# Editing a minibinder against heme-degrading monooxygenase HmoA

The target is heme-degrading monooxygenase HmoA from Actinomycetes.

Target sequence: MTVFVTVAAKVKPGSGPGFEEAFAKVSATVKGTPGHVSDRLLRDGSDADRFVLLGTWESEEKFRAWEDAPVHREMTVPFREFWAGPVERTIYHLAVDGADAPGAGR

Starting binder sequence: DYRERAYVAFLRSMLAYDAGHRRLYRRYRREQSRAYEAWEAAGRTGPAPKLEELYPAVRRELERELRQ

Modelled complex:
């Protein structure tokens, strides 16, 4: 079952552009991981130093298998220097896709 | 090349997971940890492997091994 994973954190003041470059490197490294579908980096519209990484995975089990793997620590090293506070990770299961909701197409 | 070994072991663990081979999944997880630790001890040298480039060969090799 498809899941959406968010990682929300504040980065060091003024380091947003560098963090965006780090995301591109991590994203390239993660590409091809079994179960990984896509990822996006979202910048908070009201706080230039706050970001949400949004990942889409085929299942929670595949995400957790990657998240718990030693290579995950290595793949995400480029992020580590940027964190300015706690990192909040949340796993969401798709409850409703608005495109598929009753009445959306008709 | 310990870095590549860690990535290969990771892919093998994920393939074993998908095939329902829990014991092999755990074995490849341990192999991944050992290769990663060896890579760290060796000074973390070498470029990051690209999983998309590794995956076809790893899958082919594992499938062959499982038939034996």
């Amino acid at each position: 079952m498809t899941v959406f994973v968010t990682v929300a954190a504040k980065v060091k003041p003024g380091s947003g552009p560098g963090f965006e470059e780090a995301f591109a490197k991590v994203s390239a490294t993660v590409k091809g991981t079994p179960g990984h579908v896509s990822d996006r980096l979202l910048r908070d519209g009201s706080d230039a130093d706050r970001f949400v990484l949004l990942g889409t995975w085929e299942s929670e089990e595949k995400f957790r298998a990657w998240e718990d793997a030693p290579v995950h620590r290595e793949m995400t090293v480029p992020f580590r220097e940027f964190w300015a506070g706690p990192v909040e990770r949340t796993i969401y299961h798709l409850a409703v896709d608005g495109a598929d909701a009753p009445g959306a197409g008709r | 090349d310990y870095r590549e070994r860690a990535y290969v072991a990771f892919l093998r663990s994920m393939l074993a997971y998908d095939a329902g081979h829990r014991r092999l999944y755990r074995r490849y997880r341990r192999e991944q940890s050992r290769a990663y630790e060896a890579w760290e001890a060796a000074g973390r040298t070498g470029p990051a492997p690209k999983l998309e480039e590794l995956y076809p060969a790893v899958r082919r090799e594992l499938e062959r091994e499982l038939r034996q």

All structures and effects described here come from computation, not from experiment.

## Candidate 1: Trp39Tyr + Glu52Gln

This pair is predicted to be tolerated, scoring level with the starting design, which remains the baseline. In the binder's second helix, tyrosine rests against target Glu74 as tryptophan does. In the third, glutamine keeps glutamate's contact with target Lys31, suggesting that a negative charge is unnecessary there.

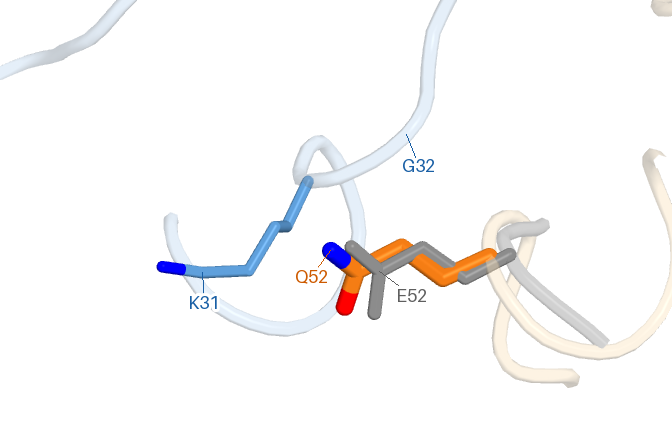
Glu52Gln beside target Lys31 and Gly32, with the old side chain gray, the new one orange and target residues blue. Each close-up shows one of several predicted models, with close polar atoms joined by dashes; only those that persist from model to model count as bonds in the text.

## Candidate 2: Met14Leu + Leu51Lys

These edits are predicted to be severely damaging. Binder Met14, in the first helix, lies against target Pro34, Lys62 and Ala65, while Leu51, in the third, covers target Gly32, Thr33 and Met75. The variant cannot be placed reliably. Burying lysine's charge could be costly, but neither edit is isolated.

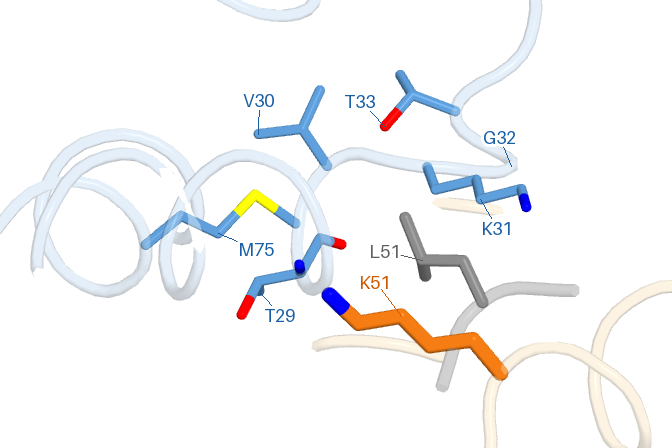
Leu51Lys overlaid on the baseline pose, near target Gly32, Thr33 and Met75.

## Candidate 3: Phe10Ile + Ser33Leu

The candidate scores far below the baseline, and its binding mode is uncertain. Binder Phe10, in the first helix, nestles among target Thr33, Trp66, Ala69 and Val71, whereas Ser33, in the second, only grazes Pro70. Losing the ring is the likelier cause, though the pair cannot establish that.

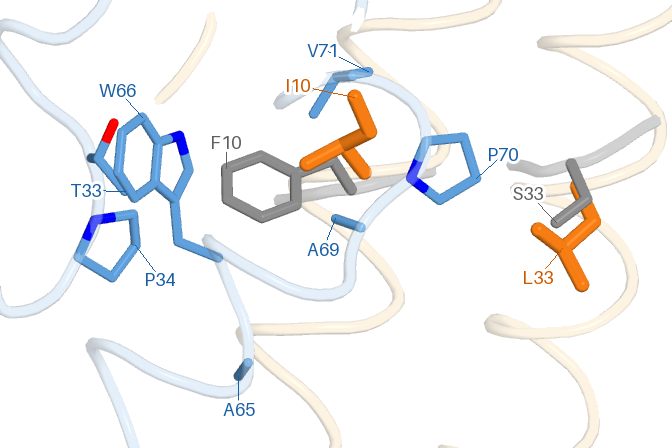
Phe10Ile + Ser33Leu overlaid on the baseline pose, near target Trp66, Ala69, Pro70 and Val71.

## Candidate 4: Tyr7Phe + Met14Gln

Together these edits are predicted to destabilize the complex. Binder Tyr7, in the first helix, contacts target Thr29, Val71, Glu74 and Met75 and hydrogen-bonds to Glu74. Phenylalanine lacks the hydroxyl, while glutamine brings a polar amide to methionine's largely nonpolar site. Either could matter, and no dependable pose emerges.

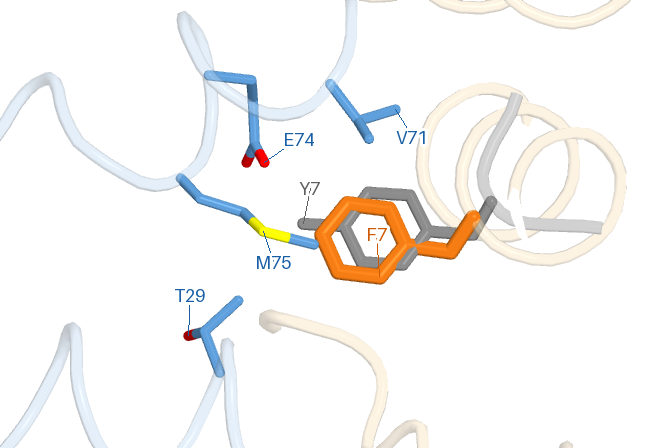
Tyr7Phe among target Thr29, Val71, Glu74 and Met75.

## Candidate 5: Phe10Ile

On its own, this edit is predicted to be highly damaging, enough to account for candidate 3. The new contacts are uncertain, but a short, branched side chain probably cannot fill the space that the flat ring occupies beside target Trp66. Hydrophobicity alone appears insufficient.

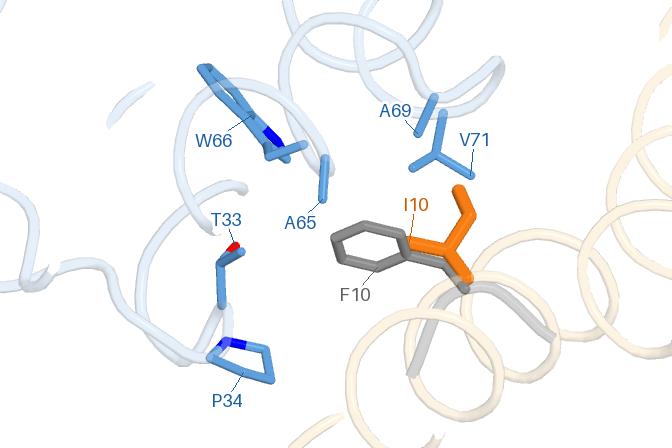
Phe10Ile overlaid on the baseline pose, near target Thr33, Trp66, Ala69 and Val71.

## Candidate 6: Tyr7Glu + Phe10Leu

This combination scores far below the baseline and yields no trustworthy placement. Both binder rings facing target Val71 are removed. Glutamate may also be repelled by target Glu74, to which tyrosine hydrogen-bonds, but the contribution of each edit is unknown.

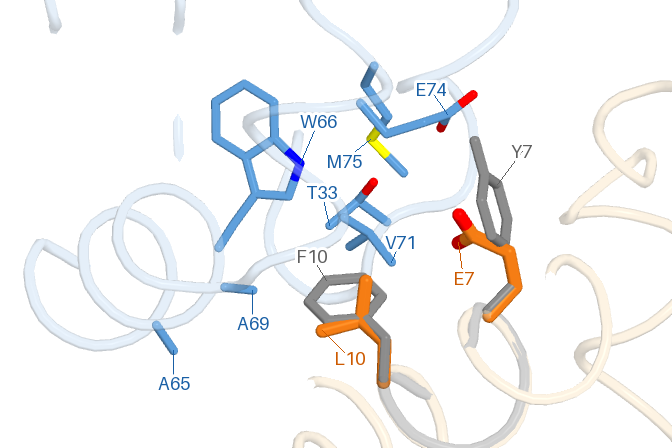
Tyr7Glu + Phe10Leu overlaid on the baseline pose, near target Trp66, Val71, Glu74 and Met75.

## Candidate 7: Arg3Gln + Asp18Thr + Glu52Ser

The three edits are predicted to be damaging. In the baseline's first helix, Arg3 forms a salt bridge with target Glu74 and Asp18 with target Lys62, while binder Glu52 touches target Lys31. Neutral replacements cannot form salt bridges, a plausible explanation, although the variant's pose is unresolved.

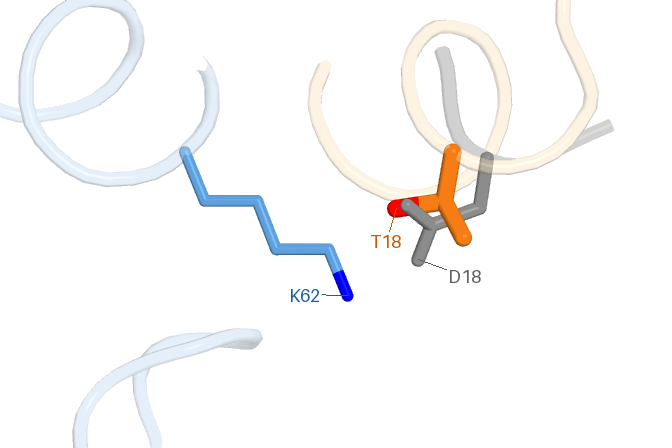
Asp18Thr beside target Lys62.

## Candidate 8: Arg3Lys

Lysine is predicted to be tolerated, with no clear gain, so the baseline stands. It preserves the salt bridge and lies against target Glu74, while binder Tyr7 loses its packing with that residue. Either positive side chain seems to serve.

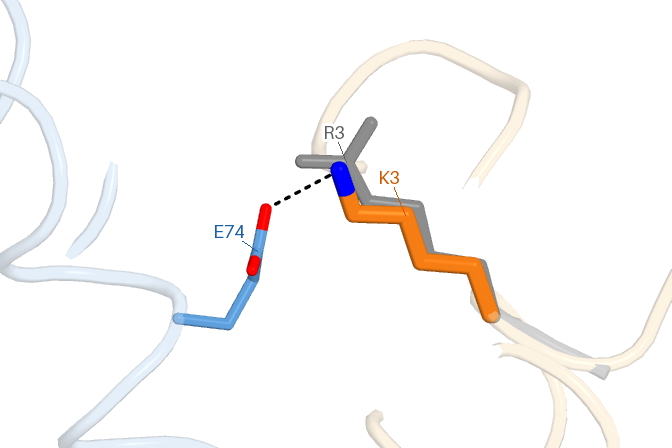
Arg3Lys beside target Glu74.

## Candidate 9: Arg3Phe + Tyr17Trp

The pair scores below the baseline. Phenylalanine removes the charge that pairs with target Glu74, and tryptophan enlarges a first-helix ring lying against target Glu61. Large rings may suit these acidic neighbors poorly, but without a reliable pose that remains conjecture.

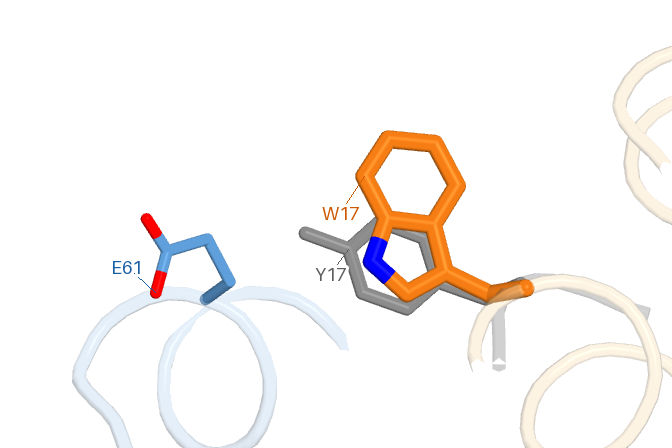
Tyr17Trp beside target Glu61.

## Candidate 10: Trp39Asn

This edit is predicted to be tolerated, leaving the baseline unchanged. Asparagine hardly reaches target Glu74, which tryptophan rests against. Binder Arg3 gains packing with Glu74 while Tyr7 loses its hydrogen bond, so these shifts may offset each other. Position 39 appears permissive.

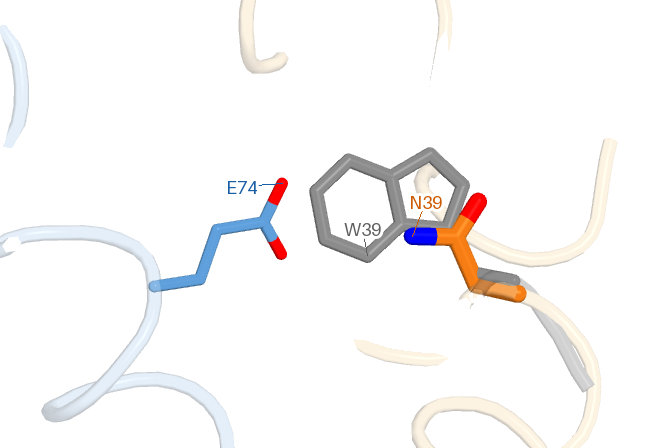
Trp39Asn beside target Glu74.

## Candidate 11: Tyr17Arg

Arginine is predicted to stabilize the complex greatly and enters the baseline. Binder position 17 trades contact with target Glu61 for Ala65. Binder Phe10 now reaches target Met75, while Met14 loses target Lys62 and Tyr36 loses target Pro70. Removing the ring may let the first helix settle better, and a positive charge may suit this acidic neighborhood.

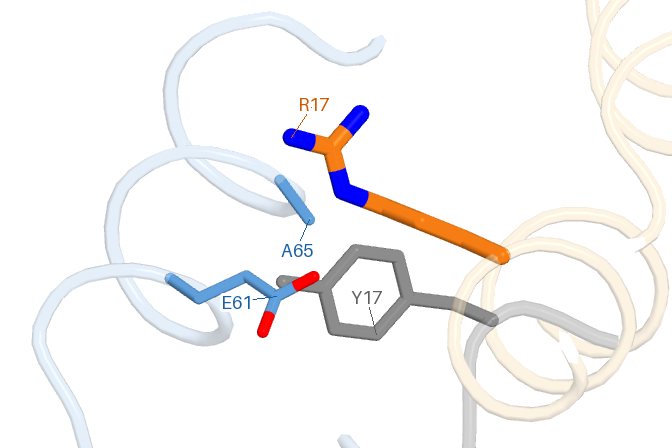
Tyr17Arg beside target Glu61 and Ala65.

## Candidate 12: Phe10Tyr

The added hydroxyl is predicted to be very damaging. Tyrosine keeps most of phenylalanine's neighbors but loses target Met75 and gains Pro34. A polar group probably fits badly in this mostly nonpolar pocket and displaces the ring.

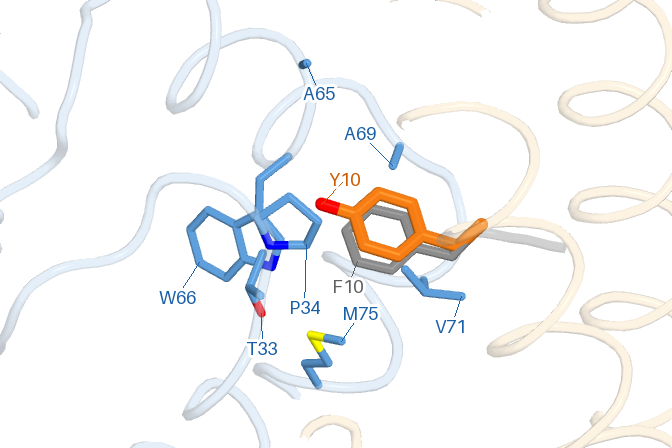
Phe10Tyr among target Thr33, Pro34, Trp66, Ala69, Val71 and Met75.

## Candidate 13: Leu15Trp + Arg29Tyr

This pair scores above the baseline, and both edits are carried forward. Neither leucine nor tryptophan at binder position 15, in the first helix, makes lasting contact with the target. In the second helix, Tyr29 keeps arginine's hydrogen bond to the backbone of target Asp68 and its contact with Pro70. The contacts do not explain the gain.

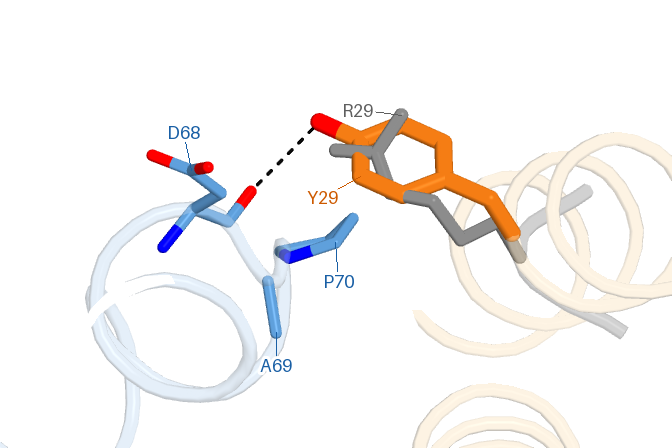
Arg29Tyr beside target Asp68, Ala69 and Pro70.

## Candidate 14: Arg17Ser + Tyr36Leu + Glu52Leu

The combination is predicted to be advantageous and becomes the baseline. By this stage, binder Arg17 forms salt bridges with target Glu61 and Asp68; serine gives these up and merely brushes Ala65. In the second helix, Leu36 extends tyrosine's contact with target Glu74 to Pro70 and Val71. Binder Leu52 keeps target Lys31 and Gly32 as neighbors, and the loop residue Ala48 gains target Thr29.

Better nonpolar packing may outweigh the lost bridges, though no single edit can be credited. Evidently position 17 can do without a charge.

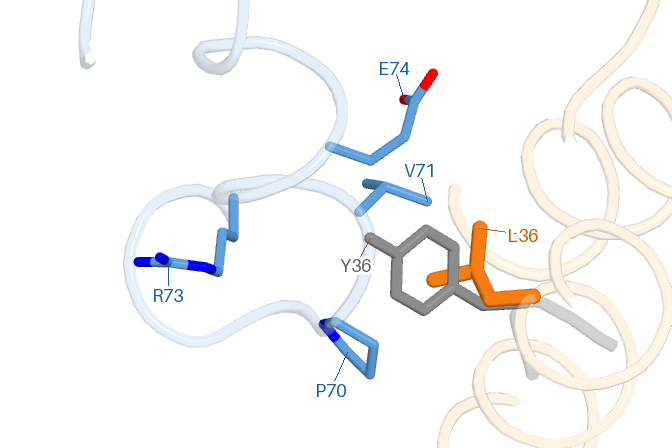
Tyr36Leu beside target Pro70, Val71, Arg73 and Glu74.

## Candidate 15: Leu11Val + Met14Leu + Ser17Lys

These first-helix edits are predicted to destabilize the complex. The shorter valine largely withdraws from target Pro34, while Leu14 retains Pro34 and Ala65, and Lys17 leans on Ala65. Binder Asp18 also loses its packing against target Lys62. Thinner coverage of Pro34 is one possible cause.

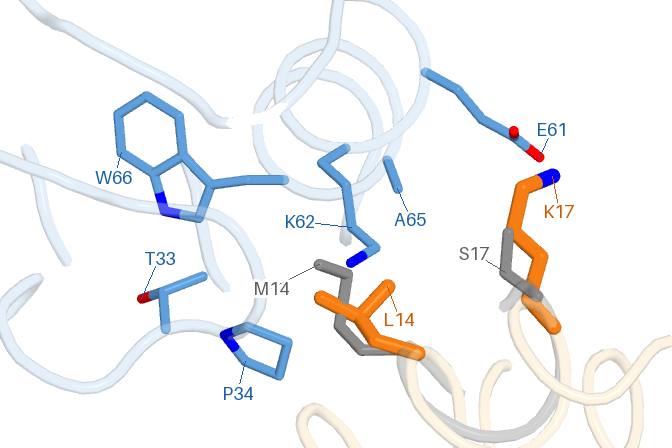
Met14Leu + Ser17Lys near target Pro34, Glu61, Lys62 and Ala65.

## Candidate 16: Leu51Ser + Tyr55Leu

The pair scores far below the baseline. In the binder's third helix, Leu51 covers target Gly32 and Thr33, and Tyr55 covers Pro34. Their smaller replacements only skim the target, serine at Ala28 and Lys31, leucine at Gly32. Binder Trp15 picks up Pro34, but Leu11 loses it, and Ala48 loses target Thr29. This target loop seems to need bulky cover.

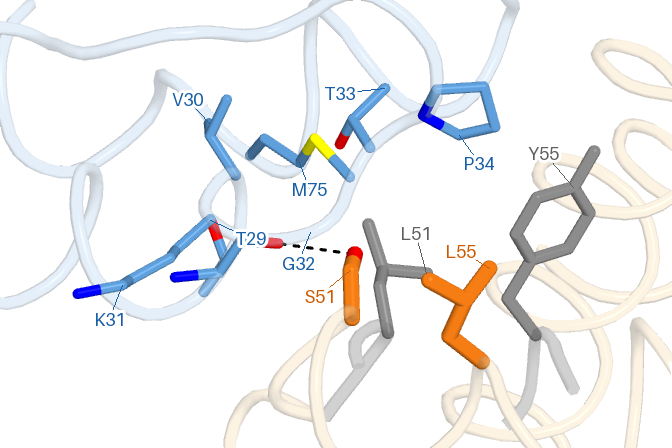
Leu51Ser + Tyr55Leu along the target stretch from Thr29 to Pro34, with Met75.

## Candidate 17: Tyr7Phe

Removing the hydroxyl is predicted to be damaging. The ring keeps its neighbors, but the hydrogen bond to target Glu74 disappears, as does binder Ala48's contact with target Thr29. The hydroxyl probably helps position the binder, although candidate 10 loses the same bond without penalty, so that bond may not be the whole explanation.

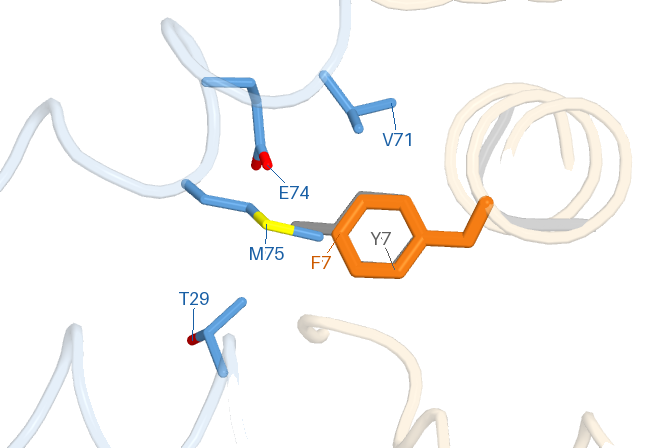
Tyr7Phe against target Thr29, Val71, Glu74 and Met75.

## Candidate 18: Ser33Glu

Glutamate is predicted to be tolerated, with no clear advantage, and is not kept. It reaches further than serine and rests against target Pro70. An added contact at what appears to be the rim need not improve the design.

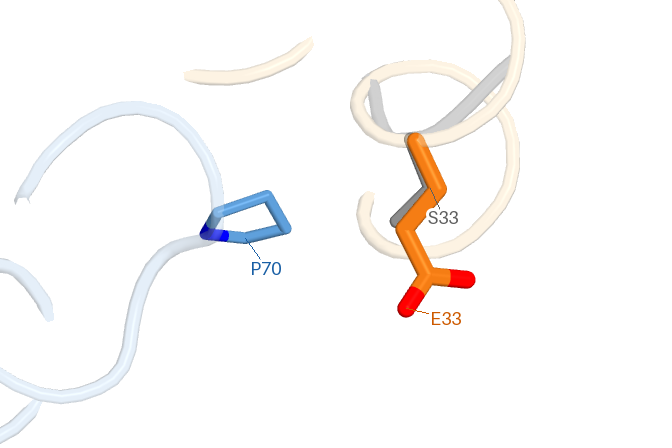
Ser33Glu beside target Pro70.

## The resulting design

Candidate 14 is the best overall, scoring far above the start with a confidently predicted interface. It carries Leu15Trp + Tyr17Ser + Arg29Tyr + Tyr36Leu + Glu52Leu.

Final binder sequence: DYRERAYVAFLRSMWASDAGHRRLYRRYYREQSRALEAWEAAGRTGPAPKLLELYPAVRRELERELRQ

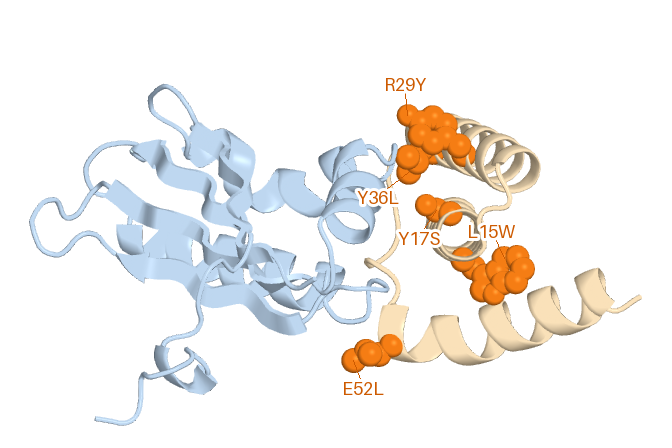
The final complex, with the target pale blue, the binder pale orange and side chains that differ from the start as orange spheres.

## What this target wants from a binder

The predictions favor an aromatic core on the binder's first helix: phenylalanine at position 10, in the pocket of target Thr33, Trp66, Ala69, Val71 and Met75, and tyrosine at position 7, hydrogen-bonded to target Glu74. Isoleucine or tyrosine at 10 and phenylalanine at 7 each score worse on their own.

Around this core, the predictions favor bulky, largely nonpolar cover for the target's Gly32 to Pro34 loop from binder Leu11, Met14, Leu51 and Tyr55, and leucine at 36 against target Pro70 and Val71. They also favor arginine or lysine at binder position 3 for target Glu74, and aspartate at 18 for target Lys62. Most of these preferences rest on combined edits and are less certain.

Binder positions 33, 39 and 52 appear flexible. The predictions argue against a large ring at 17, shrinking the side chains that cover the target loop, and placing a charge at 7 or 51, though only the first has support from a single edit.